# Tuning a minibinder against a Lactococcus DUF722 protein

The target, a DUF722 domain-containing protein from Lactococcus: MADKLDRLIKDYVTGNLDKQIQSRINTITFKIKYKSKPDNLGIRTAYKGGSEQESALLIQEKLDKALDEDEELNTLLSNKREFDRWWPSEDELVKKALSIYYKKKWTWNGVALDIGTDRSTIFRRLDELKSRLSPYIIW

The starting binder, 64 residues long: SPDLPEFPYSERERRFLFSVVVRNAGGLSPAEREALAEKFEGMTDDEIREAVREARAAAERRAQ

Structure prediction before any mutation:
Amino acid sequence: MADKLDRLIKDYVTGNLDKQIQSRINTITFKIKYKSKPDNLGIRTAYKGGSEQESALLIQEKLDKALDEDEELNTLLSNKREFDRWWPSEDELVKKALSIYYKKKWTWNGVALDIGTDRSTIFRRLDELKSRLSPYIIW
Amino acid sequence: SPDLPEFPYSERERRFLFSVVVRNAGGLSPAEREALAEKFEGMTDDEIREAVREARAAAERRAQ
Repeated sequence: MADKLDRLIKDYVTGNLDKQIQSRINTITFKIKYKSKPDNLGIRTAYKGGSEQESALLIQEKLDKALDEDEELNTLLSNKREFDRWWPSEDELVKKALSIYYKKKWTWNGVALDIGTDRSTIFRRLDELKSRLSPYIIW
Repeated sequence: SPDLPEFPYSERERRFLFSVVVRNAGGLSPAEREALAEKFEGMTDDEIREAVREARAAAERRAQ
């Protein structure tokens, strides 16, 4: 079975980590804009001048605070940042292997054949990668 | 290039990572937490990353 770090590497390589971040932002945004309104008519009826701008500013401030404080979102962003530090400097063989395996869903035998190396070289390099990343990932 | 994730940690990120360190430290007194907060304010981004790693490693040892 894949461990948690394997899952996170897959999510990063496939772009699913970016999707998870956006999904969490969307969830928080929905909660602030649609579920936590002070009352359905109160803001508009309470503002004698009909100030949609003042209501929007208050909602935006609540949203900014909610995003800043959300532990799940901040964990995803922190882990994304660790991967973004790593990926540009990573060996092209490792990048290609991960891309083929996770995006094309080939077997490791197929990946090794395509890259022109053996599976043991790929697994050793992946194990080295995990050792470098794991200490900095927030679980 | 400004598109790379080499920008300094934001204030939000620093506060989040401080909270991770505190959670993994295992019961700091108020005075210890304040001292750590002051130390944390003076850290570079790399020092913060290392503080997180060290706090998590220490927590793992205690859970042993």

The site ran along a helical stretch of the target, with acidic Asp68, Glu71 and Glu82 and basic Arg81 and Arg85, and took in the largely hydrophobic C-terminal segment from Pro135 to Trp139. The binder met it with an N-terminal loop and helices 1 and 3. All structures and binding effects described here were computed, not measured in a laboratory.

## 1. L4P/D46A

Binder Leu4, in the loop, had no steady target contact, while Asp46 in helix 3 formed a salt bridge with target Arg85. The pair of changes came out ahead in the prediction and became the current lead. Pro4 rested against target Arg85 and Trp86, and Ala46 made no lasting contact. Proline may have stiffened the loop, but neither change can be credited alone.

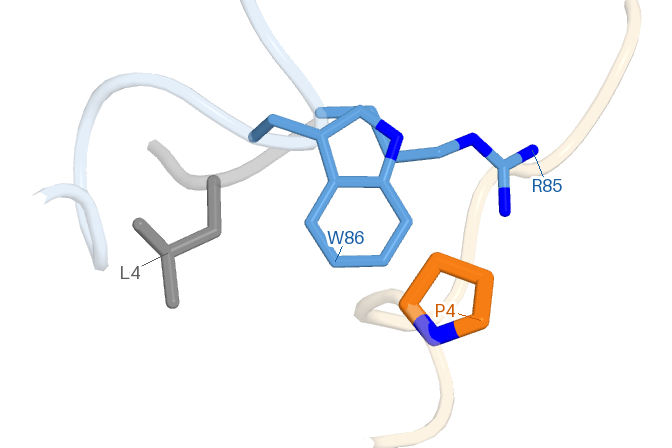
L4P near target Arg85 and Trp86, with the old binder laid onto the new pose (old side chain gray, new orange, target residues blue). Dashes in these pictures mark polar contacts in a single prediction; the text goes by what most predictions agree on, which may be fewer bonds.

## 2. F16Y

Phe16, in binder helix 1, lay against target Asn74, Thr75, Ser78 and Ile138. With tyrosine, the modelled interaction got weaker. Tyr16 kept those contacts and added a hydrogen bond to Thr75, which perhaps did not repay the cost of stripping water from its hydroxyl.

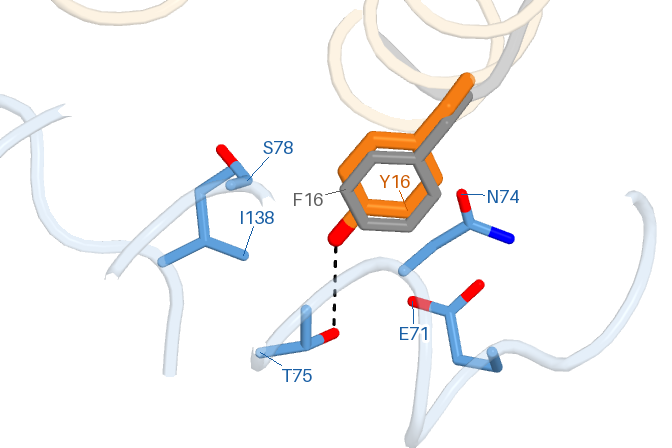
F16Y with target Glu71, Asn74, Thr75, Ser78 and Ile138.

## 3. P4E/E13K

The binder's Pro4 touched target Arg85 and Trp86, and its Glu13, in helix 1, paired with target Arg81. This design fell far behind in the prediction and could not be placed reliably. Lysine facing Arg81 would replace attraction with repulsion, though losing the proline may also have mattered.

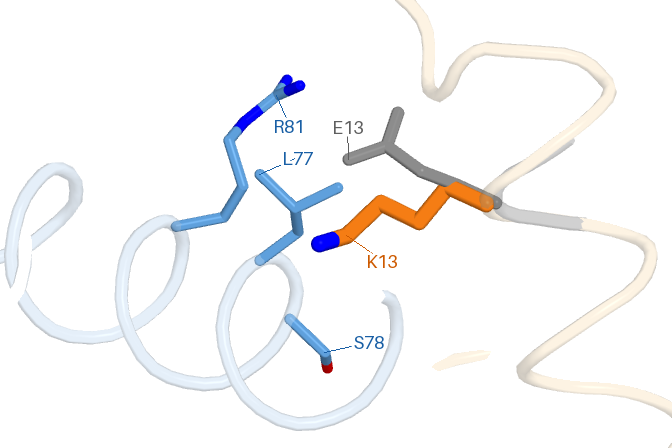
E13K laid onto the earlier pose, with target Leu77, Ser78 and Arg81.

## 4. R56E

From helix 3, binder Arg56 hydrogen-bonded to the target backbone at Ser134, Pro135 and Ile137, and leaned on Ile137. The modelled interaction weakened. Glu56 only grazed target residues 137 to 139, and despite some gains in helix 1, binder Arg49 and Arg53 lost packing. Glutamate cannot donate hydrogen bonds to backbone carbonyls, a likely cause.

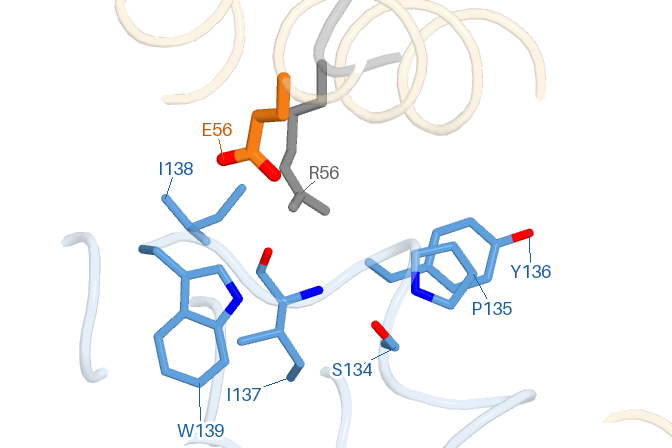
R56E with target Ser134 through Trp139.

## 5. E13Q

Here the binder's Glu13, the salt-bridge partner of target Arg81, became its neutral amide. The design came out behind in the prediction. Gln13 merely brushed target Leu77 and Arg81. Since the two side chains are similar in size, the negative charge was probably what counted.

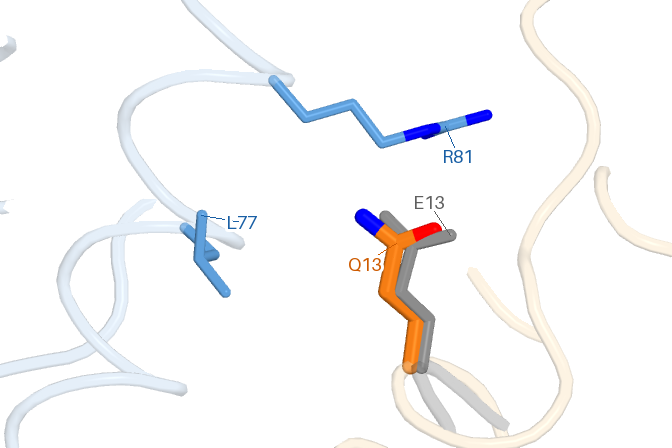
E13Q with target Leu77 and Arg81.

## 6. R23F

Arg23, in binder helix 1, formed a salt bridge with target Glu71. Phenylalanine made the modelled interaction weaker. The ring found no steady partner, and a new hydrogen bond from binder Arg12 to the target's Leu67 backbone apparently could not make up for the lost polar contact.

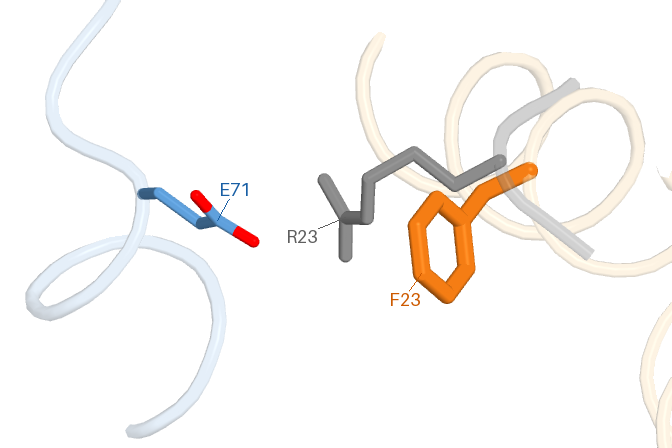
R23F with target Glu71.

## 7. F16G

This change removed the binder ring that sat against target Asn74, Thr75, Ser78 and Ile138. The prediction put it behind the current lead. Gly16 hardly reached the target and the binder shifted: its Ser19, Val20 and Asn24 found contacts at target Glu69 and Glu71, while its Arg12, Val20 and Arg23 lost their former ones. Taken with F16Y, this suggested that a plain nonpolar ring seated the helix best.

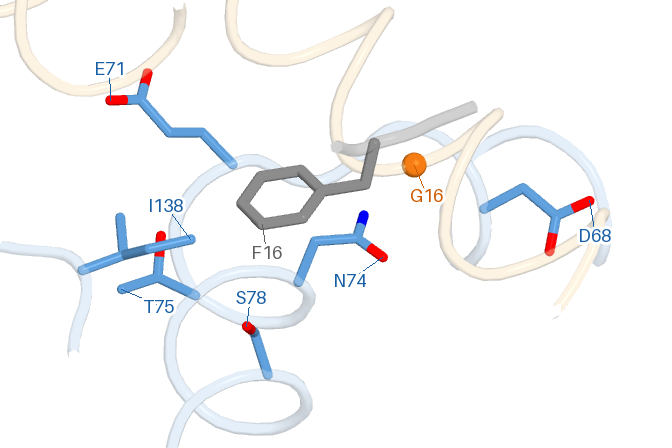
F16G with target Asp68, Glu71, Asn74, Thr75, Ser78 and Ile138.

## 8. R53E

Binder Arg53, in helix 3, lay across target Pro135 and Tyr136. The modelled interaction became much weaker, and no dependable pose emerged. Arginine's long chain and flat tip can cover ring surfaces, which a shorter, negative glutamate probably could not.

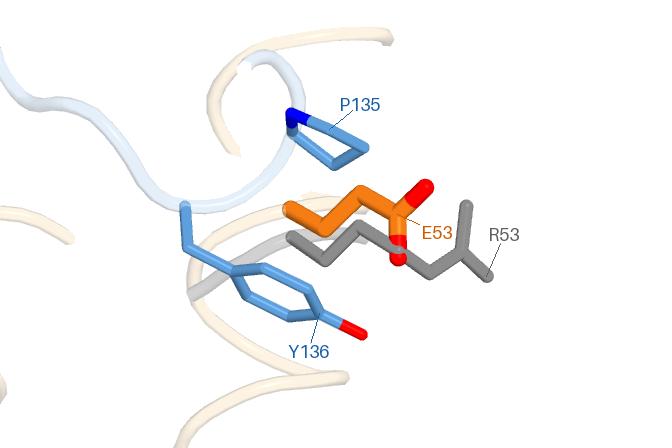
R53E with target Pro135 and Tyr136.

## 9. P5K

Pro5, in the binder loop, hydrogen-bonded through its backbone to target Arg85. Lysine came out ahead in the prediction, and this design took over as the current lead. Lys5 made a backbone-to-backbone hydrogen bond with Arg85 and also rested against it. Binder Pro2, Asp3 and Phe7 gained contacts with target Arg132, Ser89 and Asp84, respectively. Unlike proline, lysine has a backbone NH and more freedom to turn, which may have let the whole loop settle.

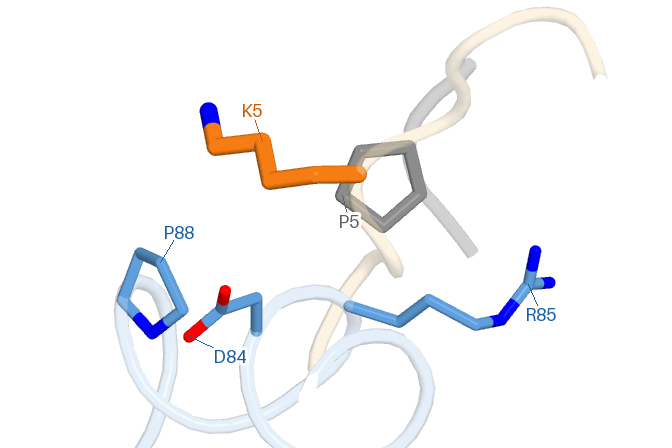
P5K with target Asp84, Arg85 and Pro88.

## 10. E50R/R56D

In binder helix 3, Glu50 only skimmed target Tyr136, whereas Arg56 bonded to the backbone of target Ser134, Pro135 and Ile137. Together the changes landed far behind in the prediction, leaving the binder's position uncertain. Aspartate, like glutamate, could not supply arginine's hydrogen bonds, but Arg50 may have shared the blame.

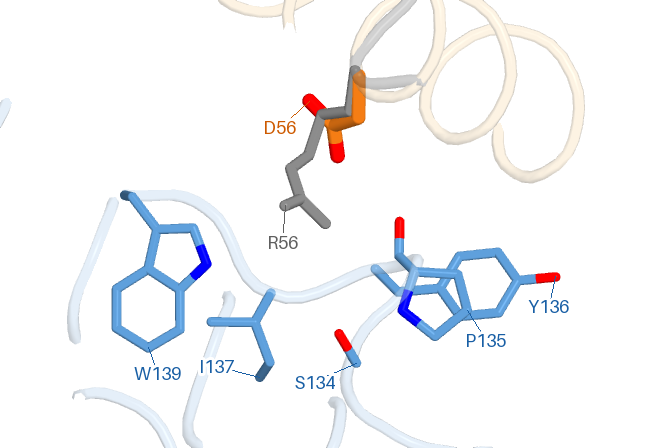
R56D laid onto the earlier pose, with target Ser134, Pro135, Tyr136, Ile137 and Trp139.

## 11. R56H

Histidine next replaced binder Arg56, with its hydrogen bonds along the target's C-terminal backbone. The modelled interaction got weaker. His56 kept only the bond to target Pro135, and the distant binder residues Pro2, Asp3 and Pro4 lost contacts too. All the replacements at position 56 seemed to lack arginine's combination of reach and multiple donors.

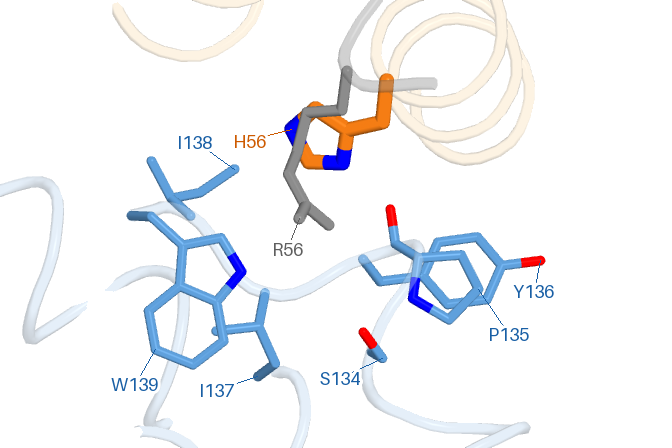
R56H with target Ser134 through Trp139.

## 12. K5H/F7Y

Binder Lys5 held target Arg85, while its loop neighbour Phe7 touched target Arg81, Asp84 and Arg85 and made a backbone hydrogen bond to Arg81. The pair came out behind in the prediction. His5 scarcely met Arg85, Tyr7 kept only its packing against Arg81, and binder residues 2 to 4 lost contacts. Either change could have unseated the loop; histidine also has a backbone NH, so that feature did not guarantee a fit.

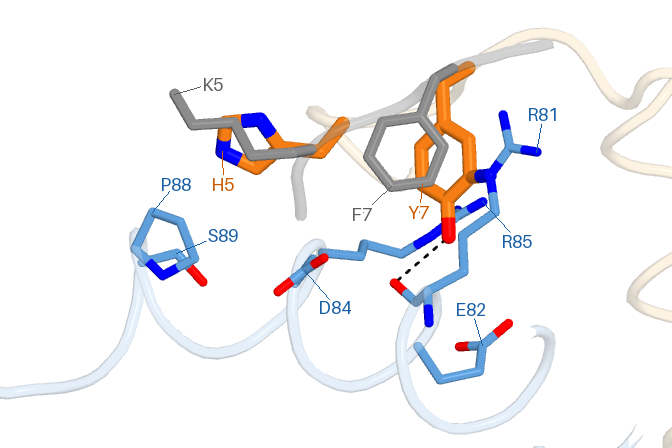
K5H/F7Y with target Arg81, Glu82, Asp84, Arg85, Pro88 and Ser89.

## 13. R12E

Arg12, in binder helix 1, rested against target Asp68. Reversing its charge made the modelled interaction far weaker, with no trustworthy placement of the binder. Repulsion between the new glutamate and this acidic end of the site was the likely reason.

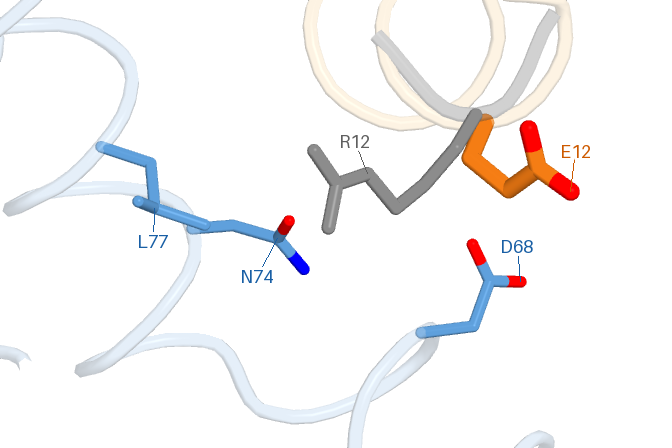
R12E with target Asp68, Asn74 and Leu77.

## 14. N24Y

Asn24, in binder helix 1, had no steady target contact. With tyrosine the modelled interaction got stronger, making this the current lead. Tyr24 hydrogen-bonded to the backbone of target Trp139, as did binder Arg23. Binder Glu50 gained a hydrogen bond to target Tyr136, and Arg56 came to rest on Trp139 while giving up its bond to Pro135. Binder Phe16 lost touch with target Ser78. The longer side chain probably helped secure the target's last residue.

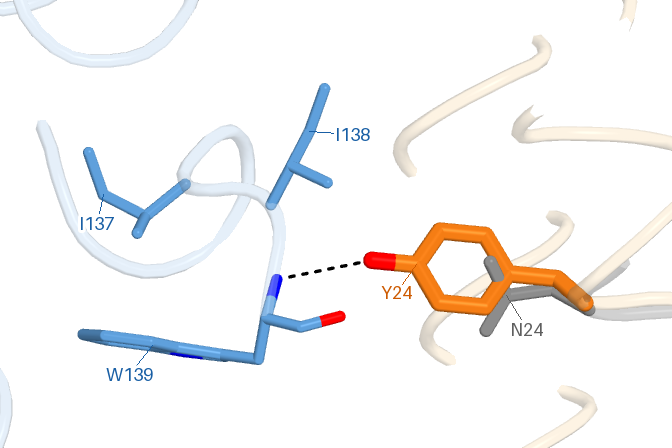
N24Y with target Ile137, Ile138 and Trp139.

## 15. Y9E

Tyr9, in the binder loop, lay against target Arg81. Glutamate came out far behind in the prediction. Glu9 still touched Arg81 but formed no salt bridge, and binder Pro2 and Asp3 lost their hold near target Ser89 and Arg132. The ring may have braced the loop, although the contacts did not fully explain so large a drop.

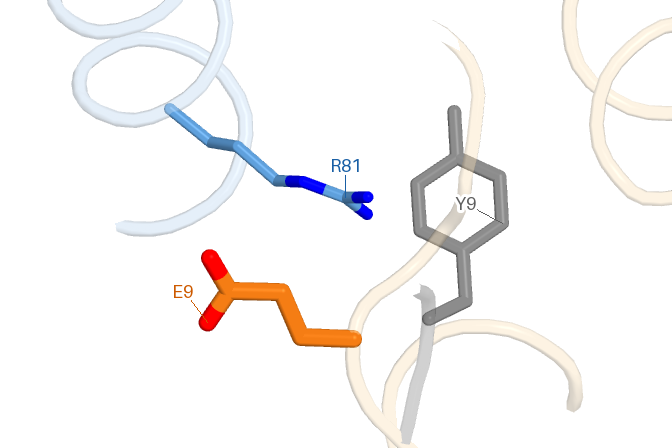
Y9E with target Arg81.

## 16. E50R

In the current lead, binder Glu50 hydrogen-bonded to target Tyr136. Arginine left the modelled interaction weaker. Arg50 found no lasting partner, and binder Phe16 lost contact with target Ile138. Losing an acceptor for the tyrosine hydroxyl, and adding positive charge beside binder Arg49 and Arg53, were plausible causes.

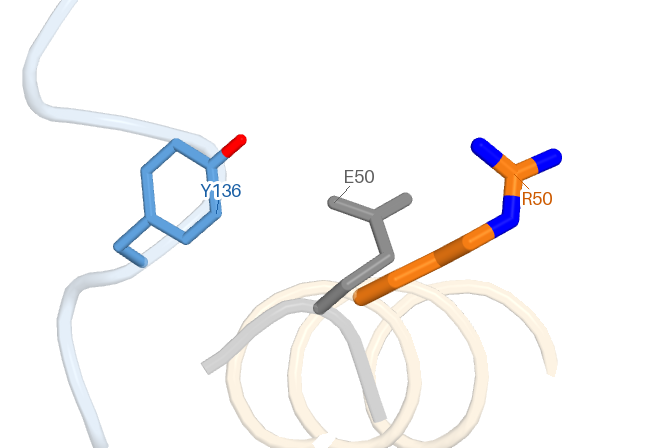
E50R with target Tyr136.

## The final design

The best design overall was design 14, which carried L4P/P5K/N24Y/D46A. It came out far ahead of the start in the prediction, with a confidently modelled interface.

Its sequence: SPDPKEFPYSERERRFLFSVVVRYAGGLSPAEREALAEKFEGMTDAEIREAVREARAAAERRAQ

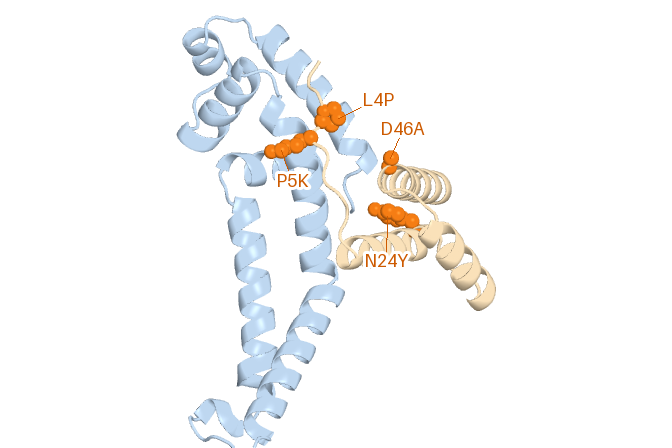
The final complex, with the target pale blue, the binder pale orange and the side chains that differ from the start as orange spheres.

## What this target wants from a binder

Along the target's helical stretch, the predictions favored matching charges: binder Arg12 by target Asp68, and binder Glu13 against target Arg81. Between them, binder position 16 did best as phenylalanine, covering target Asn74, Thr75 and Ile138. Binder Arg15 and Arg49 also paired with target Asp68 and Glu82, but were never varied.

At the target's C-terminus, the predictions favored long side chains that reach exposed backbone, namely binder Arg23, Tyr24 and Arg56. Binder Arg53 covered target Pro135 and Tyr136, and binder Glu50 supplied a hydrogen bond to that tyrosine.

In the binder loop, the preferred combination was Pro4 on target Trp86, Lys5 along target Arg85, and Phe7 and Tyr9 against target Arg81. The salt bridge from binder Asp46 was dispensable, at least alongside Pro4.

The predictions disfavored acids at binder positions 9, 12, 53 and 56, histidine at 56, loss of the negative charge at 13 or 50, phenylalanine at 23, and tyrosine or glycine at 16. An added hydrogen bond or a seemingly complementary charge did not by itself ensure stronger predicted binding.